# Shaping a nanobody to the surface of MraZ

How does one small protein cover greasy side chains, satisfy exposed backbone and meet a charged rim, all at once? Nonpolar groups need a close fit, while polar groups that give up their water need new partners in the right places. This is the problem posed by our site on MraZ, a transcriptional regulator from Nitrospinota. All conclusions about binding here come from computed structures and computed outcomes, with nothing measured.

The target sequence, which may be one domain of the protein: MNGFLGTYQTSLDDKGRFNVPVKFRSVLEKECTSQLVMTYMNGYLIVFPQKEWARNKERLQDLDTTNNDDRKKIRKIVSRAVEVEIKSGKLLIPANQRDTAEIDVQGEIVLVGMLESFEIWSKQRWLEAEQDED

The starting nanobody: EVQLVESGGGQVETGGSLRLSCQASGSTRSILFTAWFRQRPGKEREFVATIYTRDGAITYGSSVKGRFTISRDNAKSTVYLQMNSLKPEDTAVYYCYALLRRGDSWGQGTQVTVSS

Numbering runs sequentially along each chain and follows no antibody scheme. At the start, the nanobody's first two binding loops, CDR1 and CDR2, cover target M114 and L115, with CDR1 also reaching W126. The third loop, CDR3, lies along target L5, G6 and T7 and extends to the acidic end of the chain. Framework residues add packing and a salt bridge.

Each round makes several replacements in the working design, the best so far. They carry forward only if the variant outranks it.

## Round 1: R29->S, F33->Q, T50->G

In CDR1, R29 forms a salt bridge with target D134, and F33 rests against target M114 and L115. T50, in CDR2, also meets L115.

The combination is predicted to be severely damaging, and no reliable pose emerges. Losing nonpolar cover around target L115 along with a charge pair is a plausible cause, though the effects cannot be separated.

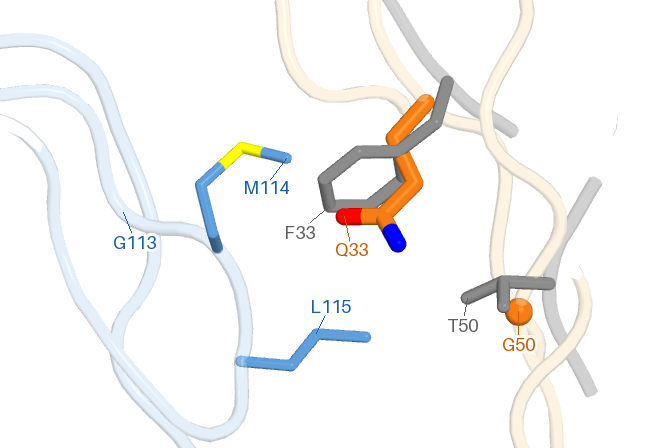
F33->Q and T50->G near target G113, M114 and L115, with old side chains gray, new ones orange and target residues blue. These views use one predicted model apiece and draw its polar contacts as dashes; a bond that most other predictions lack is treated as absent in the text.

## Round 2: F33->D, T50->V

Both original residues help cover target L115, and F33 also contacts M114.

This variant is expected to be a much weaker binder, with no dependable placement. Valine is close to threonine in shape, so suspicion falls more on aspartate, whose charge would be costly to bury against nonpolar side chains.

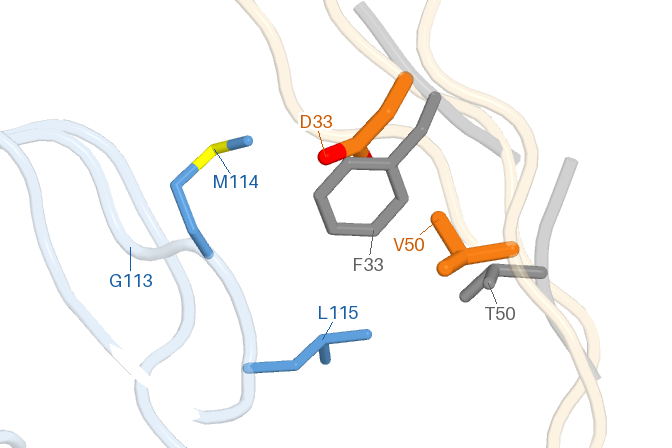
F33->D and T50->V beside target G113, M114 and L115.

## Round 3: R29->I, T50->R, Y97->T

R29 pairs with target D134, and T50 touches target L115. Y97, in CDR3, lies against target L5 and hydrogen-bonds to the G6 backbone.

By the score, the result is far inferior, and its orientation is uncertain. Arginine may be too long and charged for the space beside target L115, while threonine probably lacks tyrosine's reach.

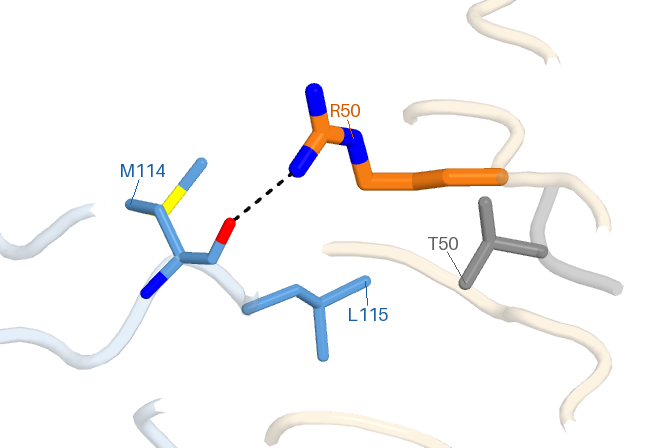
T50->R next to target M114 and L115.

## Round 4: R29->Y, R102->V, D104->Q

Besides R29 and its salt bridge, this round changes two CDR3 residues: R102 grazes target T7, and D104 sits against target G6.

The prediction is of heavy damage, with no convincing complex. Three charges disappear at once, including a partner for the target's acidic tail, but the old contacts do not reveal which loss matters.

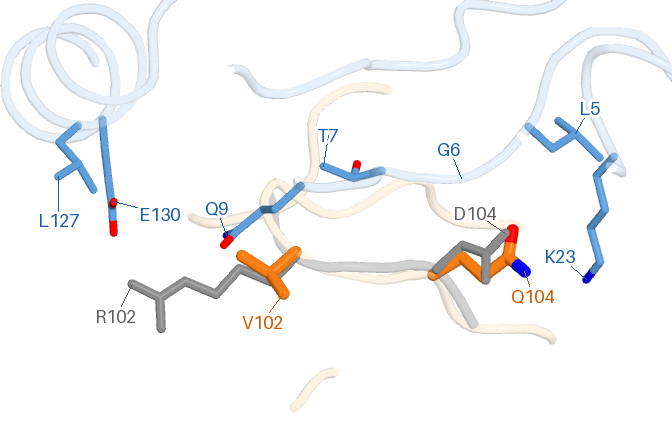
D104->Q and R102->V among target residues including L5, G6 and T7.

## Round 5: Y52->F, Y97->I

Y52, in CDR2, leans on target M114. Y97 supplies packing at target L5 and a hydrogen bond at G6.

Much weaker binding is expected, and the pose is unresolved. Both replacements remove a hydroxyl, but isoleucine also gives up the ring and the means to bond to the target backbone, making it the likelier cause.

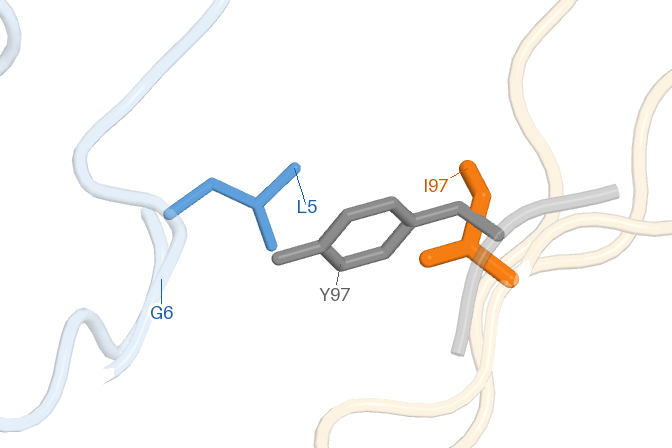
Y97->I beside target L5 and G6.

## Round 6: F33->M, Y97->W, L99->Y

F33 covers target M114 and L115. In CDR3, Y97 contacts target L5 and G6, and L99 also rests on G6.

These replacements are predicted to be highly damaging, leaving no trustworthy structure. All three new residues have substantial nonpolar surface, so greasiness alone seems insufficient. Two enlarged side chains may crowd the target around G6.

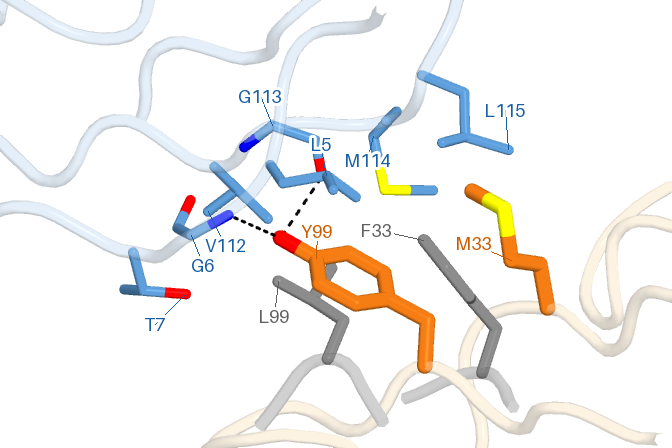
L99->Y and F33->M near target L5 to T7 and V112 to L115.

## Round 7: Y97->L, R101->Q, R102->M

Y97 holds target L5 and G6, while R102 only brushes T7. R101, also in CDR3, lies against target W126 and E130, hydrogen-bonds to the W126 backbone, and forms salt bridges with E130 and E133.

The variant scores as far inferior and finds no clear pose. Leucine cannot make tyrosine's hydrogen bond, and glutamine cannot form salt bridges, so two anchors may be weakened together.

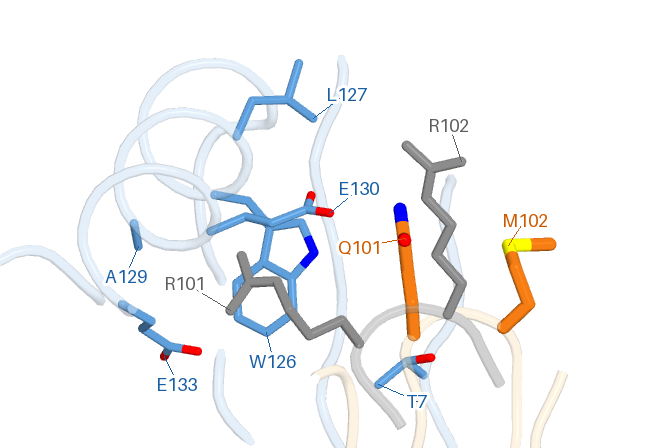
R101->Q and R102->M near target T7, W126, E130 and E133, with the variant laid onto the earlier design's pose.

## Round 8: L100->F, G103->N, D104->Q

All three positions are in CDR3. The L100 backbone hydrogen-bonds to target T7, G103 lightly touches target G6 and T7, and D104 rests on G6.

A weaker binder is expected, though a pose survives. F100 only skims target T7, N103 has no consistent contact, and Q104 just reaches target L5 and G6. Y97 loses its bond to target G6, and L32 shifts from target W126 to M114. Binder F37 gains packing on target L5 and Y52 bonds to the M114 backbone, but these gains apparently cannot offset a loosened CDR3.

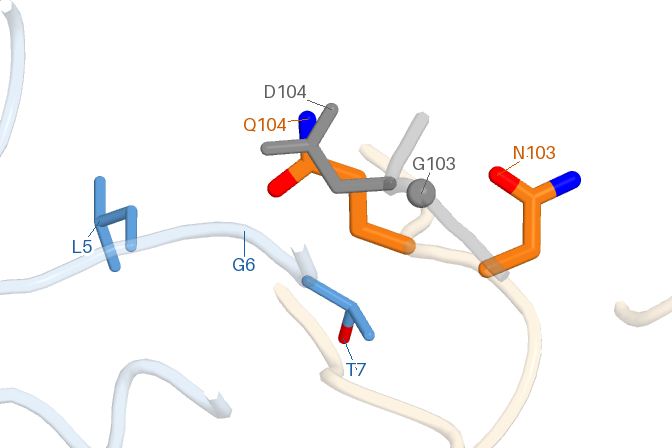
D104->Q and G103->N alongside target L5, G6 and T7.

## Round 9: L32->F, F33->H, Y97->N

L32, in CDR1, contacts target W126. F33 covers target M114 and L115, and Y97 meets target L5 and G6.

Severe damage is predicted, and the complex is poorly defined. Histidine and asparagine bring more polar groups to two nonpolar contacts, which may explain it. The effect of the larger residue at 32 cannot be isolated.

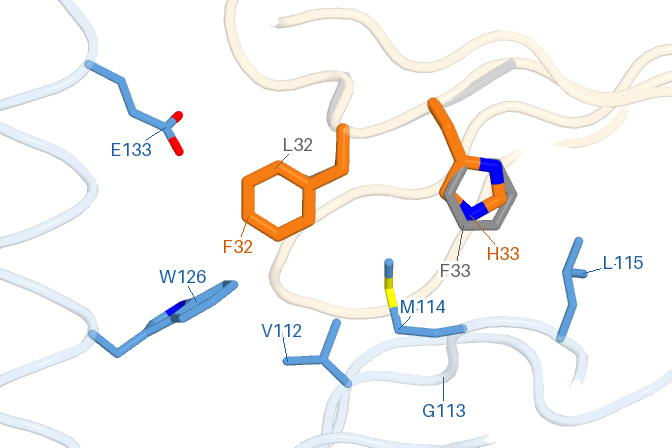
L32->F and F33->H near target V112 to L115, W126 and E133, with the variant laid onto the earlier design's pose.

## Round 10: L99->F, R101->S, R102->Y

L99 sits on target G6, R101 engages target W126, E130 and E133, and R102 has slight contact with target T7.

This design is far inferior by the score, with no credible placement. Serine lacks arginine's reach and charge, and a ring at 99 may again be too bulky. The working design is still the starting nanobody.

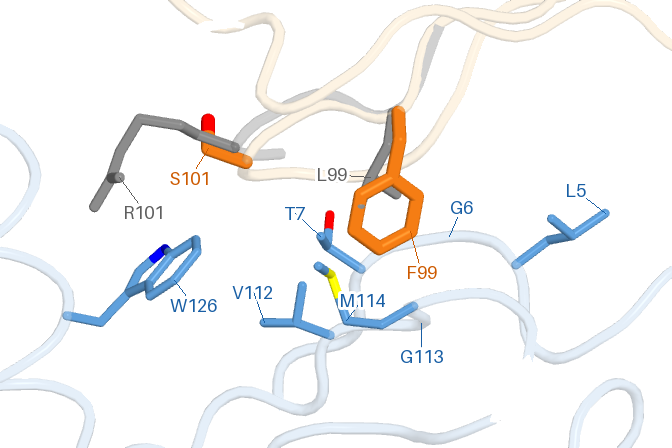
R101->S and L99->F near target G6, T7, M114 and W126, with the variant laid onto the earlier design's pose.

## Round 11: L32->I, Y52->F, R102->T

L32 rests against target W126, Y52 meets target M114, and R102 grazes target T7.

The set is predicted to be advantageous, and all three replacements enter the working design. Each new residue keeps its predecessor's contact, and framework F37 gains packing on target L5. A subtly better fit is possible, but the contacts do little to explain the gain. Since Y52->F is acceptable here, round 5 points more firmly to Y97->I.

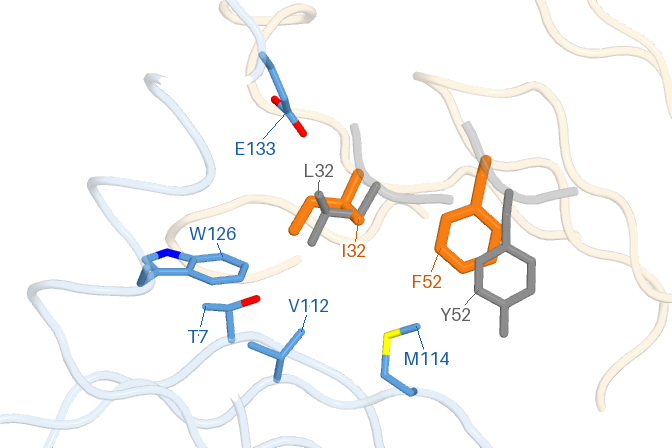
L32->I and Y52->F near target V112, M114 and W126.

## Round 12: F33->L, L99->T

In the working design, F33 now contacts only target L115. L99 still lies against target G6.

The variant is expected to be a stronger binder, so both replacements carry forward. L33 reaches target M114 as well as L115. T99 keeps the G6 contact and adds a hydrogen bond to the target G113 backbone.

Elsewhere, I32 gains target M114, R54 in CDR2 forms a salt bridge with target E119, and G103 makes a backbone-to-backbone hydrogen bond with target T7. Framework F37 and W106 both lose target L5. The smaller side chains may let the loops settle where more polar groups can pair, though neither replacement earns the credit alone.

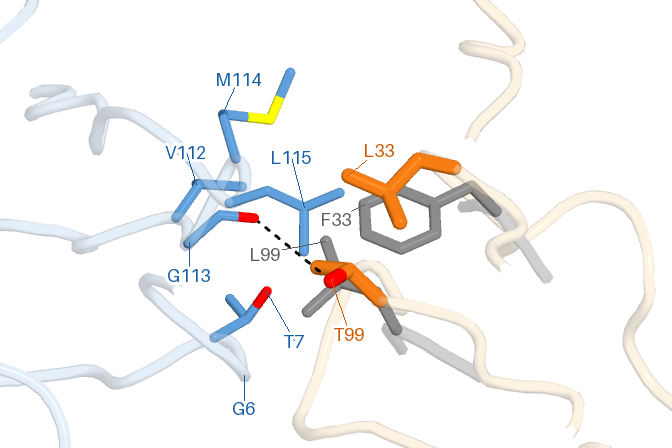
L99->T and F33->L near target G6, T7, G113, M114 and L115.

## Round 13: I32->V, I58->T, T102->R

I32 touches target M114 and W126. I58, in CDR2, has no persistent target contact, and T102 skims target T7.

The result is superior by the score and becomes the working design. V32 keeps only target M114, T58 makes no steady contact, and the restored R102 still just brushes T7. The backbone of R101 gains a hydrogen bond to target W126. A shorter residue at 32 might leave room for that bond, but the cause is uncertain.

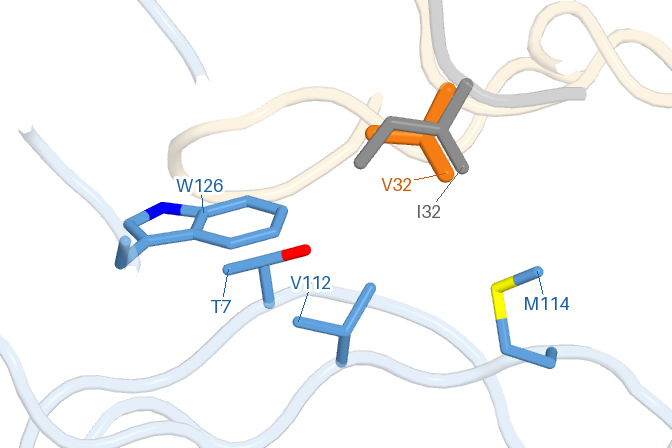
I32->V near target T7, V112, M114 and W126.

## Round 14: V32->L, L33->F, F52->Y

These replacements restore three starting residues. V32, L33 and F52 all contact target M114, and L33 also covers L115.

The reversal is predicted to be damaging and is not kept. L32 moves to target W126, F33 loses L115, and Y52 keeps M114 while adding a bond to its backbone. T99 trades its hydrogen bond to target G113 for one to G6. R54 loses both its salt bridge to target E119 and a hydrogen bond to target Y44.

The larger residues together seem to shift the interface, so a new hydrogen bond can come at the expense of others.

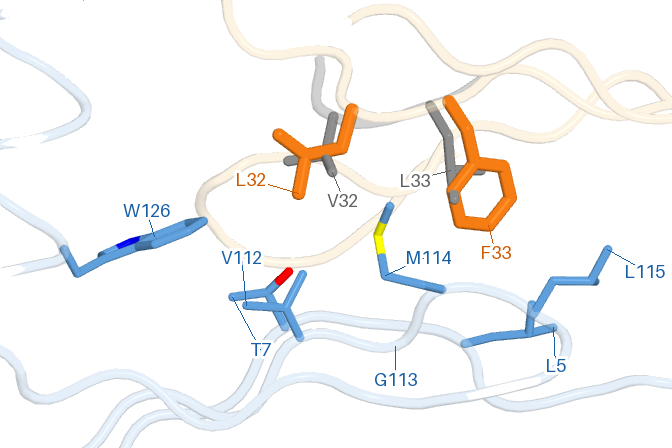
L33->F and V32->L near target G113, M114, L115 and W126.

## Round 15: T59->Q, T99->Y, G103->T

T59, in CDR2, makes no lasting target contact. T99 bonds to the target G113 backbone, and G103 pairs backbone to backbone with target T7.

Expected binding is much weaker, and no reliable pose remains. Tyrosine probably cannot place its hydroxyl where threonine does, and a branched side chain at 103 may disturb a conformation that glycine allows. The working design stands.

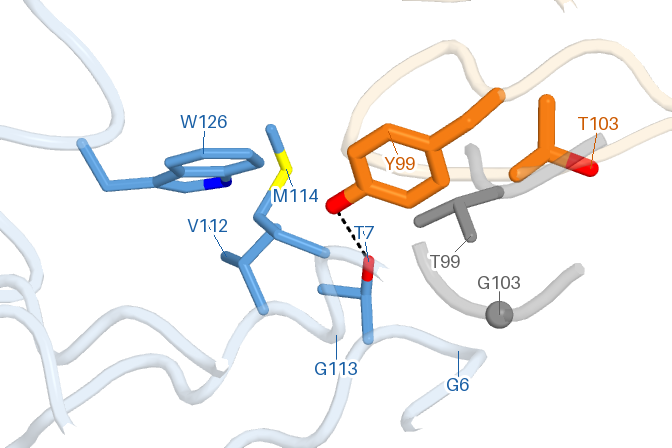
T99->Y and G103->T near target G6, T7 and G113.

## The resulting design

The best design overall comes from round 13: EVQLVESGGGQVETGGSLRLSCQASGSTRSIVLTAWFRQRPGKEREFVATIFTRDGATTYGSSVKGRFTISRDNAKSTVYLQMNSLKPEDTAVYYCYATLRRGDSWGQGTQVTVSS

It differs from the start by L32->V, F33->L, Y52->F, I58->T and L99->T. It is predicted to be a far stronger binder, with a confidently modelled interface.

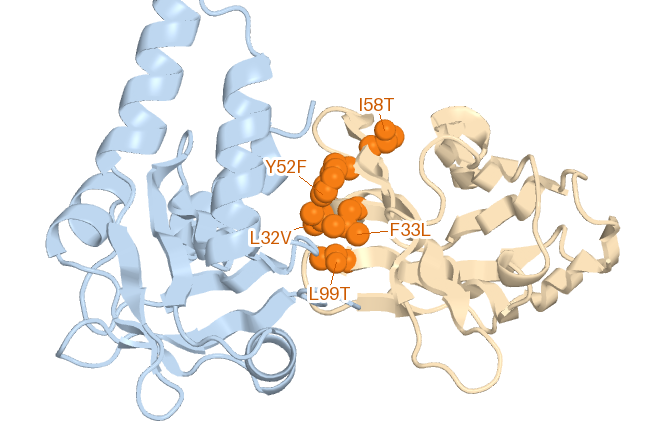
The whole final complex, with the target pale blue, the binder pale orange and side chains that differ from the start as orange spheres.

## What this target wants

Around target M114 and L115, the predictions favor compact nonpolar cover from binder V32, L33 and F52, supported by F37, F47 and T50. Polar or charged residues at 33, and all replacements at 50, appear only in variants that rank poorly.

Along the target's exposed backbone, they favor well-placed hydrogen bonds. Binder Y97 covers target L5 and bonds to G6, the small polar T99 reaches target G113, and the backbones of L100 and G103 pair with target T7.

At the rim, they favor complementary charge. Binder R101 meets target W126 and E130, R54 meets target Y44 and E119, R29 now pairs with target E133, and framework E44 pairs with target K30.

The predictions argue against replacing Y97, putting a ring at 99, adding a side chain at 103, or removing the arginines at 29 and 101. Because every round combines replacements, these cautions rest on recurring patterns, and none is established for a single position alone.